# Mutations in a minibinder against a UspA domain protein

The target was a UspA domain protein from Syntrophomonadaceae.

Target sequence: MFKKILVAIDGSEQSVKAARAAIDIASKNGGEIHLLHVVRPPAFDYSGVDFTGSMLPPEIPDYLIDEWSKVGQLILDKARKEVESEDVQTTIEVGMGDPAQVICDTAEKGNYELIVMGRRGVGGLGGLLLGSVSNRVLQLASCPVLIVH

Starting binder sequence: DEFEFYANQPDIKALDADDDADARFRLRIERDDDGTYYISRLEFEGSDGVSDETLKDYVAKVLGIDEDDIRVVN

Here is the predicted structure of the unmutated complex.
Amino acid sequence: MFKKILVAIDGSEQSVKAARAAIDIASKNGGEIHLLHVVRPPAFDYSGVDFTGSMLPPEIPDYLIDEWSKVGQLILDKARKEVESEDVQTTIEVGMGDPAQVICDTAEKGNYELIVMGRRGVGGLGGLLLGSVSNRVLQLASCPVLIVH
Amino acid sequence: DEFEFYANQPDIKALDADDDADARFRLRIERDDDGTYYISRLEFEGSDGVSDETLKDYVAKVLGIDEDDIRVVN
């Protein structure tokens, strides 16, 4: 049923475990997976509003964008090597912006049928709670979401 | 392995006789070492009207597995 699966990767062991679960599903359905890592610019840039409450556009030098993309690529290359399967086509992509929004937008634009992600990412709370990104993806997604423990 | 699966009502309507239900449900899916899948209902927002058999059929289609390998638990 699910042939096009999007996996959110943040470099944590939980995100790699999520990718392995996605590969298992894709192999059973003759499907493929797409590993997405989203680079989050500094929090100030997400609001478009500075500390005084004024609306400001983000101003990020091109060399920082390039460096962040290189780090994202390394994270994805490592994850792909750890979950690589002969039977499942695996592609990678680095996105930039608000992680939950980029994940959901990517899923819609690429017609992905399932989003797979870990319960929490690298910066999430320990234990039983969903991370902020996974919780927002559950709120925004228009396709099913599989949370892997 | 343990999963939590979230789906909105549109994903269920093809499997449920009550098409007017505004269902949003959360499932925990555990796979045993022998390949058996166990499904638990974790959250009930309209999903109480979905039978065990309907859930098994849906999960089988989602995961690409045989319904006979699935057990619903309470």
């Amino acid at each position: 049923m699910f042939k096009k699966i999007l996996v959110a990767i943040d470099g944590s062991e939980q995100s790699v475990k999520a990718a392995r679960a996605a590969i298992d599903i894709a192999s059973k359905n003759g499907g493929e997976i797409h590993l997405l890592h989203v680079v989050r610019p500094p929090a100030f840039d997400y609001s478009g509003v500075d500390f005084t409450g004024s609306m400001l556009p983000p101003e990020i030098p091109d060399y920082l964008i390039d460096e962040w993309s290189k780090v994202g690529q390394l994270i994805l290359d490592k994850a792909r090597k750890e979950v690589e399967s002969e039977d499942v086509q695996t592609t990678i992509e680095v996105g930039m912006g608000d992680p939950a929004q980029v994940i959901c937008d990517t899923a819609e634009k690429g017609n992905y049928e399932l989003i797979v992600m870990g319960r929490r990412g690298v910066g999430g709370l320990g234990g039983l709670l969903l991370g902020s990104v996974s919780n927002r993806v559950l709120q925004l997604a228009s396709c099913p979401v599989l949370i892997v423990h | 392995d343990e999963f939590e699966f979230y789906a909105n009502q549109p994903d269920i309507k093809a499997l449920d006789a009550d098409d007017d239900a505004d269902a949003r449900f959360r499932l925990r899916i555990e796979r045993d070492d022998d390949g058996t899948y166990y499904i638990s209902r974790l959250e009930f927002e309209g999903s109480d009207g979905v039978s065990d058999e309907t859930l098994k059929d849906y999960v089988a289609k989602v995961l690409g597995i045989d319904e006979d390998d699935i057990r619903v638990v309470n």

All structures and binding effects reported here are model predictions, and experiments might show otherwise.

Trial 1. The binder variant Arg31Lys/Tyr37Met had lower predicted affinity than the starting design, which served as the first reference. Arg31, in the second strand, had made no stable target contact, and Tyr37, in the third, had only grazed target Lys28. The variant could not be placed reliably on the target, and such marginal contacts did not explain why.

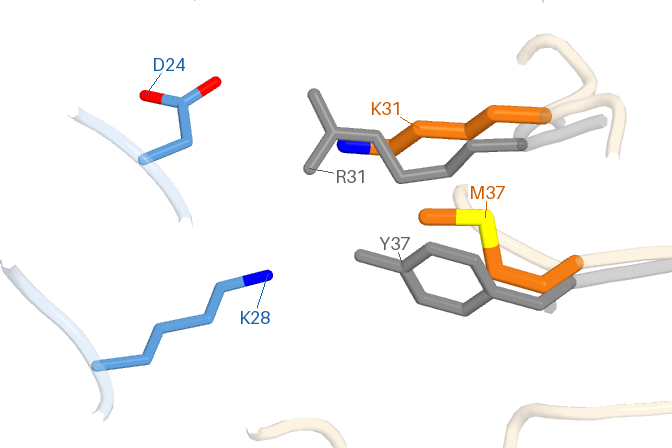
Arg31Lys/Tyr37Met near target Asp24 and Lys28, with old side chains in gray, new ones in orange and target residues in blue. Only one of the repeated predictions is pictured each time, with dashes for its possible hydrogen bonds; the text counts only contacts that most of the models share.

Trial 2. Against the reference, Glu4Lys/Tyr6Pro was predicted to give a poorer binder. Both positions lay in the first strand, where Glu4 and Tyr6 had formed backbone hydrogen bonds with target Ile147 and Val145, respectively. Tyr6 had also packed against target Leu138 and Ile147. No dependable binding mode emerged. Proline lacks an amide hydrogen and may have disrupted the strand pairing, although the charge reversal could also have contributed.

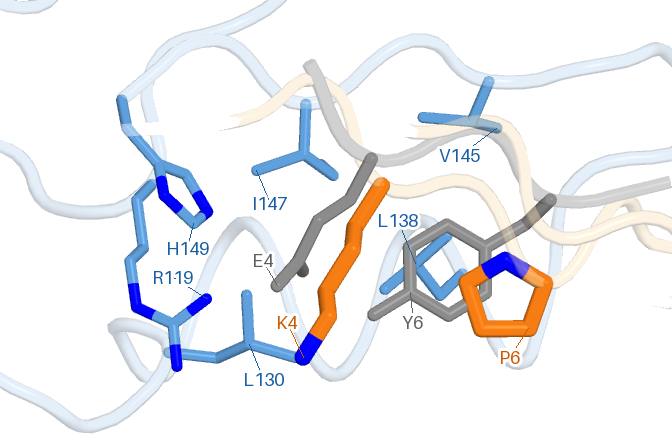
Glu4Lys/Tyr6Pro with target residues including Leu138, Val145, Ile147 and His149.

Trial 3. When introduced into the binder, Arg31Asn/Gly64Arg impaired predicted binding. Arg31 had lacked a persistent contact, while Gly64, in a loop, had brushed target Lys28 and Asn29. The variant's position was uncertain. Replacing glycine may have strained the loop, but the two mutations were not separated.

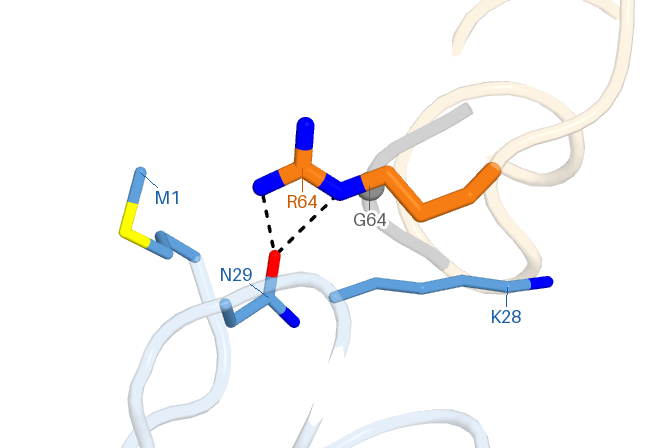
Gly64Arg beside target Met1, Lys28 and Asn29.

Trial 4. Phe5Tyr/Asn8Lys yielded a looser binder in the prediction. Phe5, in the first strand, had rested on target Pro144 and Leu146, and the loop residue Asn8 had scarcely reached target Ala141. No well-defined complex was obtained. A hydroxyl may have been unsuited to the nonpolar surroundings of position 5, though Lys8 could equally have been responsible.

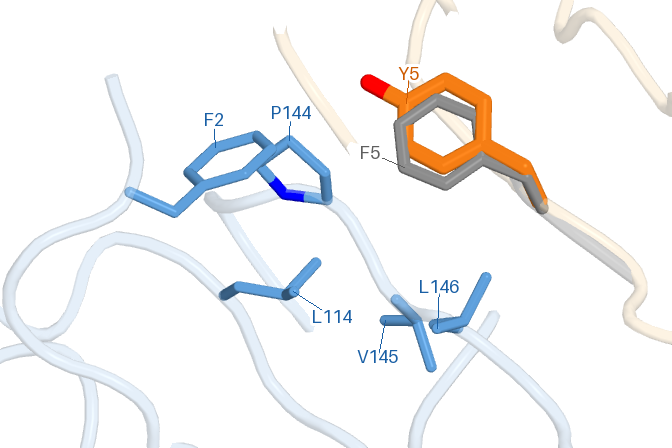
Phe5Tyr with target residues including Pro144, Val145 and Leu146.

Trial 5. The Tyr37Trp/Gly64Gln change seemed to hurt predicted binding. Both original residues had lain at the fringe of the interface near target Lys28, and the variant had no reliable placement. As in trial 3, loss of the flexible glycine was a possible cause, but here it coincided with a bulkier ring at position 37.

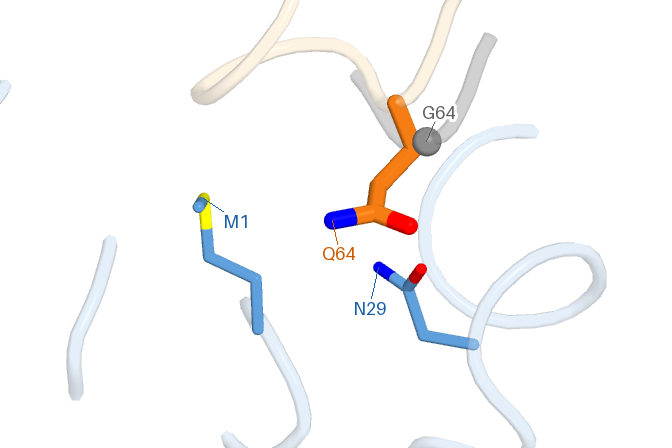
Gly64Gln near target Met1 and Asn29.

Trial 6. Tyr6Pro/Leu63Arg had lower computed affinity than the reference. Tyr6 had supplied both backbone pairing and hydrophobic packing, and Leu63, in the second helix, had leaned on target Ile25. The binding mode was unresolved. Either a proline in the pairing strand or a charge against a nonpolar side chain could plausibly account for the decline.

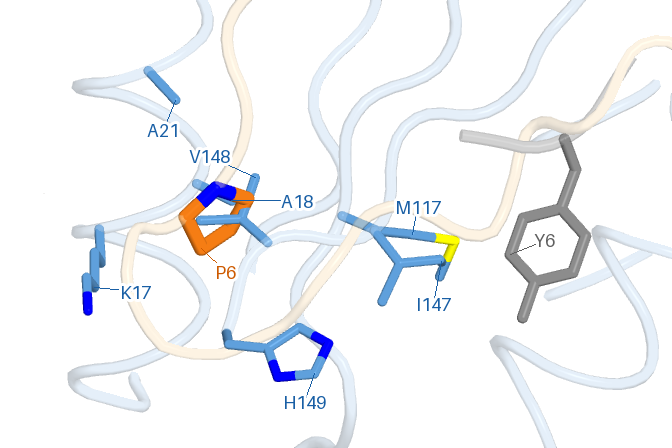
Tyr6Pro, overlaid on the reference pose, with target residues including Ala21, Ile147, Val148 and His149.

Trial 7. Glu2Arg/Ala7Pro was predicted to make a better binder and became the reference. Arg2 kept the backbone hydrogen bond and packing that Glu2 had made with target His149. Pro7 lightly touched target Pro144, whereas Ala7 had made no lasting contact. Binder Asn8 gained packing on target Cys143 and Pro144, while binder Asp11 lost its packing on Pro144. Proline may have stiffened the loop just beyond the strand in a useful shape, although its effect was not isolated.

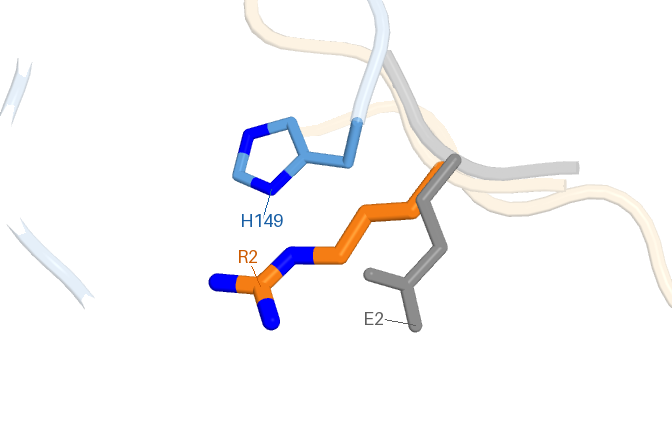
Glu2Arg beside target His149.

Trial 8. Introducing Glu4Gly/Tyr58Phe severely impaired predicted binding. In the reference, Glu4 had formed a salt bridge with target Arg119, paired with target Ile147 and packed on target His149. Tyr58, in the second helix, had only skimmed target Pro144. The variant could not be positioned with confidence. Glycine removes the charged side chain and is a poor strand former, making it the likelier cause.

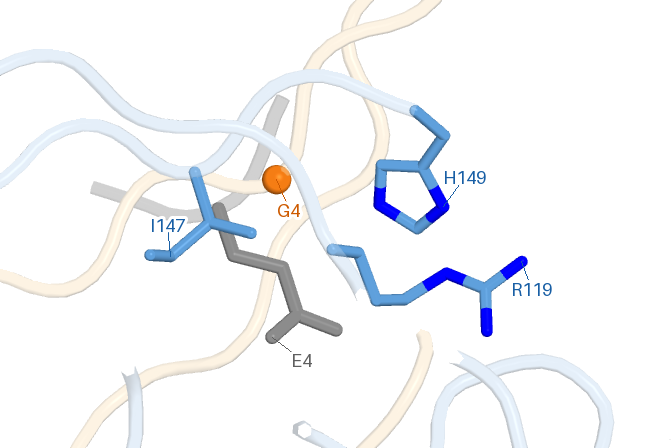
Glu4Gly with target Arg119, Ile147 and His149.

Trial 9. Asn8Ser/Ile65Val yielded a tighter predicted binder and was carried forward. Ser8 retained the packing on target Cys143 and Pro144 but lacked the hydrogen bond from Asn8 to the backbone of target Ser142. In another loop, Val65 made only slight contact with target Lys28, on which Ile65 had packed. These reduced contacts did not explain the gain.

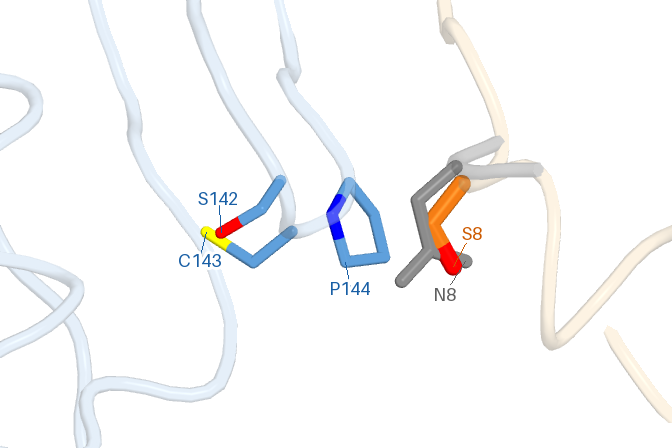
Asn8Ser beside target Ser142, Cys143 and Pro144.

Trial 10. The Tyr6His/Val62Leu change appeared to hurt modelled binding. His6 kept the backbone bond to target Val145 and the contact with target Leu138, but no longer packed on target Ile147. Binder Phe5 also lost its packing on Val145. Leu62, in the second helix, reproduced the contacts of Val62 with target Phe2 and Asn29. The smaller, more polar ring at position 6 may have covered its hydrophobic patch less well.

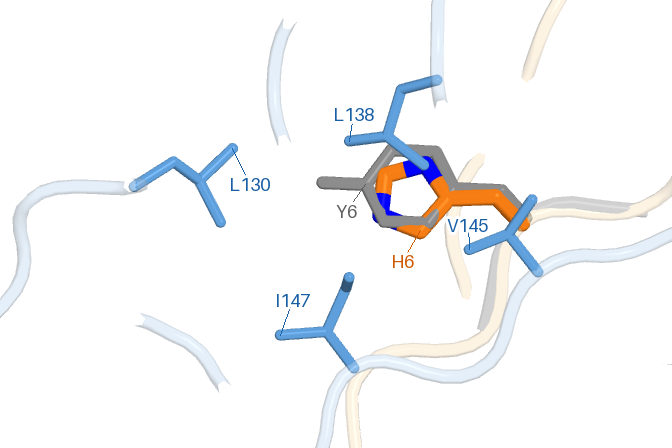
Tyr6His with target Leu130, Leu138, Val145 and Ile147.

Trial 11. Phe5Leu had higher predicted affinity than the reference and replaced it. Phe5 had packed on target Pro144, Val145 and Leu146, whereas Leu5 packed only on Leu146. Binder Val62 gained contact with target Leu114. As the sole mutation, Phe5Leu accounted for the improvement, perhaps because a smaller nonpolar side chain let the second helix settle against the target.

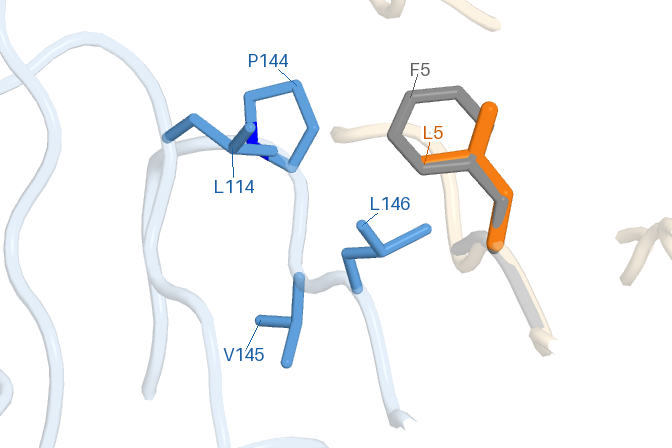
Phe5Leu with target Leu114, Pro144, Val145 and Leu146.

Trial 12. Glu45Val/Leu63Phe was predicted to give a better binder and became the new reference. Position 45, in the third strand, had no consistent target contact before or after. Phe63 kept the packing of Leu63 on target Ile25 and additionally reached target Leu146. Binder Lys61 gained a backbone hydrogen bond to target Asn29, while binder Val62 and Val65 lost packing on target Leu114 and Lys28, respectively. The larger ring probably helped by bridging the target's helix and strand, though an indirect contribution from Val45 was not excluded.

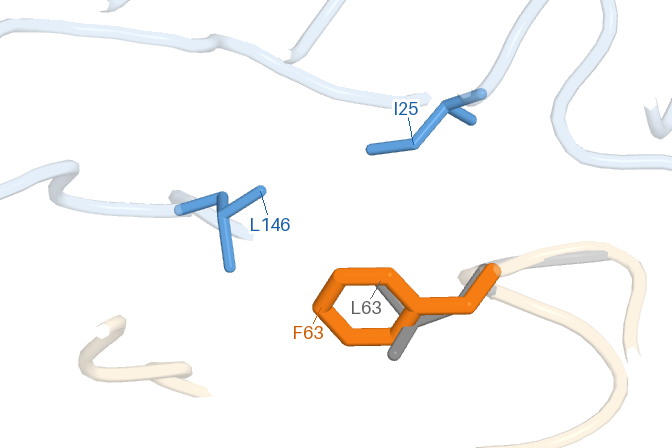
Leu63Phe with target Ile25 and Leu146.

Trial 13. When introduced together, Tyr6Phe/Phe63Tyr impaired predicted binding. Phe6 preserved the contacts of Tyr6 with target Leu138, Val145 and Ile147. Tyr63 still packed on target Ile25 and Leu146, and binder Val65 regained target Lys28. The contacts did not reveal the cause, but placing a hydroxyl among nonpolar residues at position 63 may have carried a desolvation cost.

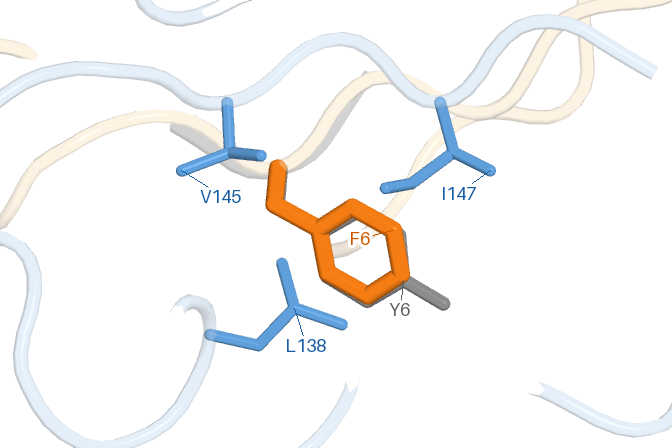
Tyr6Phe with target Leu138, Val145 and Ile147.

Trial 14. Phe3Ile yielded a looser binder in the model. In the first strand, Phe3 had spanned target Leu146 and Val148, whereas Ile3 reached only Leu146. The backbone hydrogen bond to target Asn29 shifted from binder Lys61 to Gly64, and binder Val65 packed on target Lys28. This single mutation suggested that position 3 needed the reach of an aromatic ring as well as hydrophobicity.

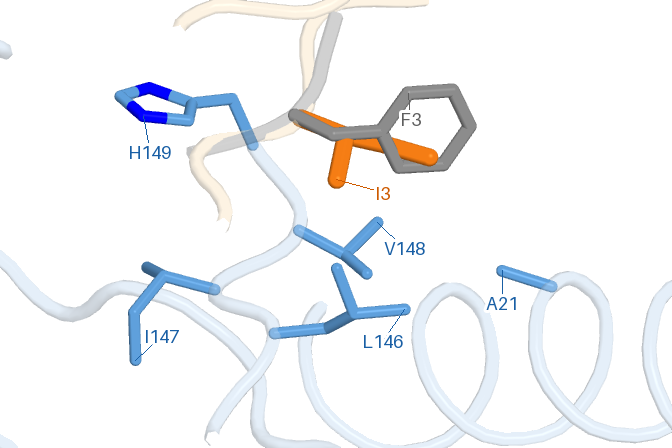
Phe3Ile with target residues including Ala21, Leu146 and Val148.

Trial 15. The Phe3Ile/Tyr6Met change seemed to hurt predicted binding greatly. It replaced the rings that had covered target Leu146 and Val148 on one face of the strand and target Leu138 and Ile147 on the other. No trustworthy pose remained. Because Phe3Ile alone had been less damaging, Tyr6Met evidently added to the loss, perhaps because flexible methionine was a poor substitute for a flat ring.

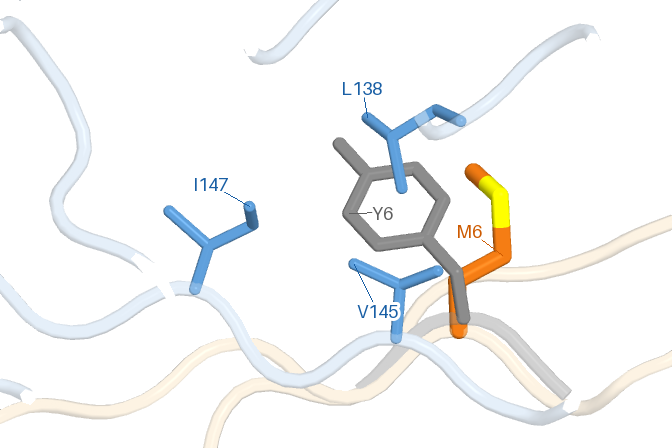
Tyr6Met with target Leu138, Val145 and Ile147.

Trial 16. Glu4Gly/Asp11Arg had much lower predicted affinity than the reference. Glu4 had again engaged target Arg119, Ile147 and His149, while Asp11, in the first helix, had made only glancing contact with target Phe2 and Pro144. The variant's placement was uncertain. A second large decline with Gly4, this time with a different partner, strengthened the inference that glycine undermined the pairing strand.

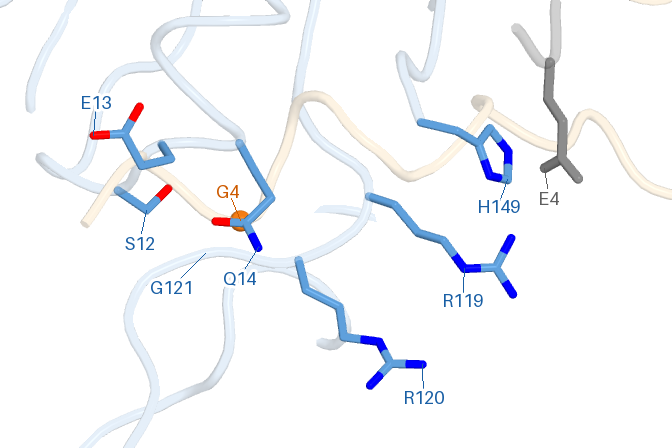
Glu4Gly, overlaid on the reference pose, with target residues including Arg119, Arg120 and His149.

Trial 17. Against the reference, Asp1Glu/Tyr6Phe was predicted to give a better binder, and both mutations were kept. The binder's first residue made no stable target contact in either form. Phe6 maintained the packing on target Leu138 and Ile147 and the backbone bond to target Val145, and binder Val65 packed on target Lys28. The Tyr6 hydroxyl thus appeared dispensable, pointing to Tyr63 as the likelier liability in trial 13. The gain could not be assigned to either mutation alone.

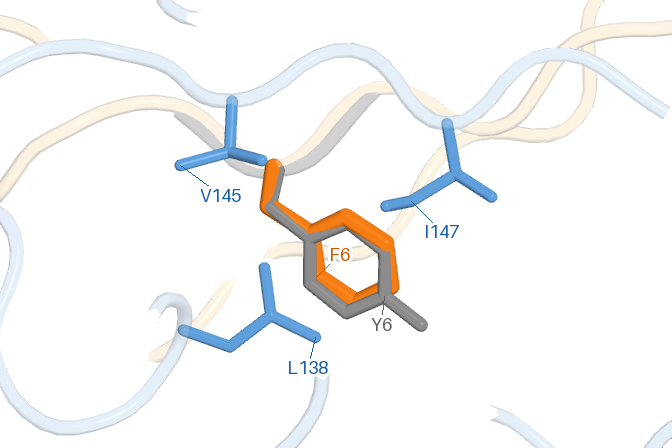
Tyr6Phe beside target Leu138, Val145 and Ile147.

Trial 18. Tyr38His/Arg41Glu strongly impaired predicted binding. Neither position, both in the third strand, engaged the target steadily before or after, yet the interface shifted. Binder Tyr37 exchanged its hydrogen bond to target Lys28 for packing on target Asp24, Arg2 lost its packing on target His149, and Arg31 no longer lay near the like charge of Lys28. Binder Phe3 gained contact with target Ala21, and Glu4 a hydrogen bond to His149. These mixed changes did not explain so large a decline, which may have arisen within the binder's own fold.

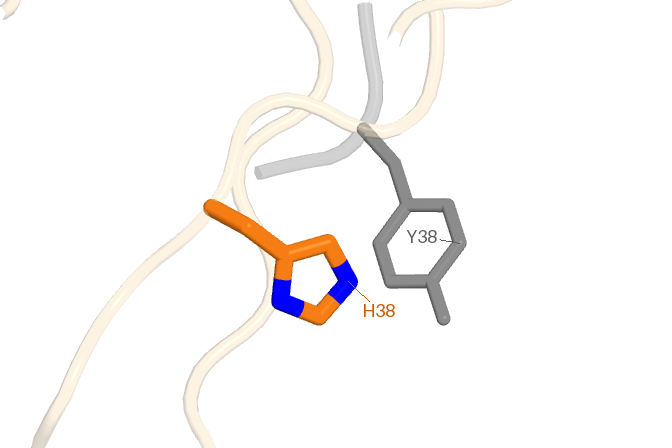
Tyr38His, with the reference binder overlaid on the variant's pose and no target residue near enough to be drawn.

The best design overall came from trial 17. It carried Asp1Glu/Glu2Arg/Phe5Leu/Tyr6Phe/Ala7Pro/Asn8Ser/Glu45Val/Leu63Phe/Ile65Val, had a confidently modelled interface and was predicted to bind far better than the starting design.

Final binder sequence: ERFELFPSQPDIKALDADDDADARFRLRIERDDDGTYYISRLEFVGSDGVSDETLKDYVAKVFGVDEDDIRVVN

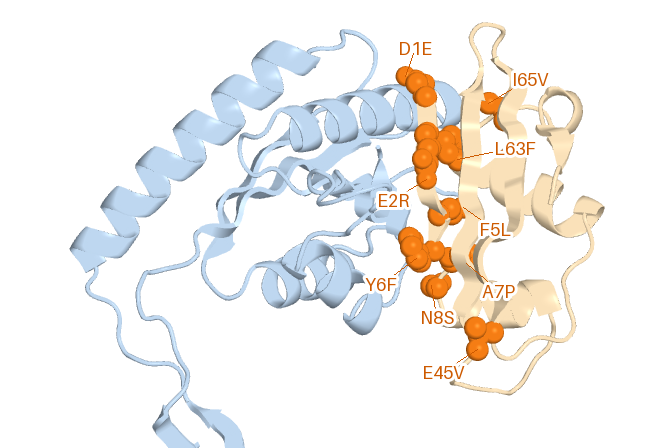
The final complex, with the target in pale blue, the binder in pale orange and side chains that differ from the start as orange spheres.

The predictions favored a binder whose first strand paired, through the backbones of positions 2, 4 and 6, with target His149, Ile147 and Val145. Along that strand they favored phenylalanine at position 3 over target Leu146 and Val148, glutamate at 4 within reach of target Arg119, the smaller leucine at 5, and phenylalanine or tyrosine at 6 over target Leu138 and Ile147. Pro7 and Ser8, each introduced with another mutation, appeared to suit the loop beside target Cys143 and Pro144.

In the second helix, the predictions favored a large nonpolar ring at position 63, between target Ile25 and Leu146. Binder Tyr58, Lys61 and Val62 covered target Phe2, and the backbones of the latter two bonded to target Asn29. At the polar edge, binder Arg31 formed a salt bridge with target Asp24, and Tyr37 a hydrogen bond to target Lys28.

The predictions disfavored isoleucine at position 3, glycine or lysine at 4, tyrosine at 5, proline, histidine or methionine at 6, polar groups at 63, and replacement of Gly64 or of the Tyr38/Arg41 pair. Apart from Phe3Ile, these cautions rested on paired mutations and were correspondingly less certain.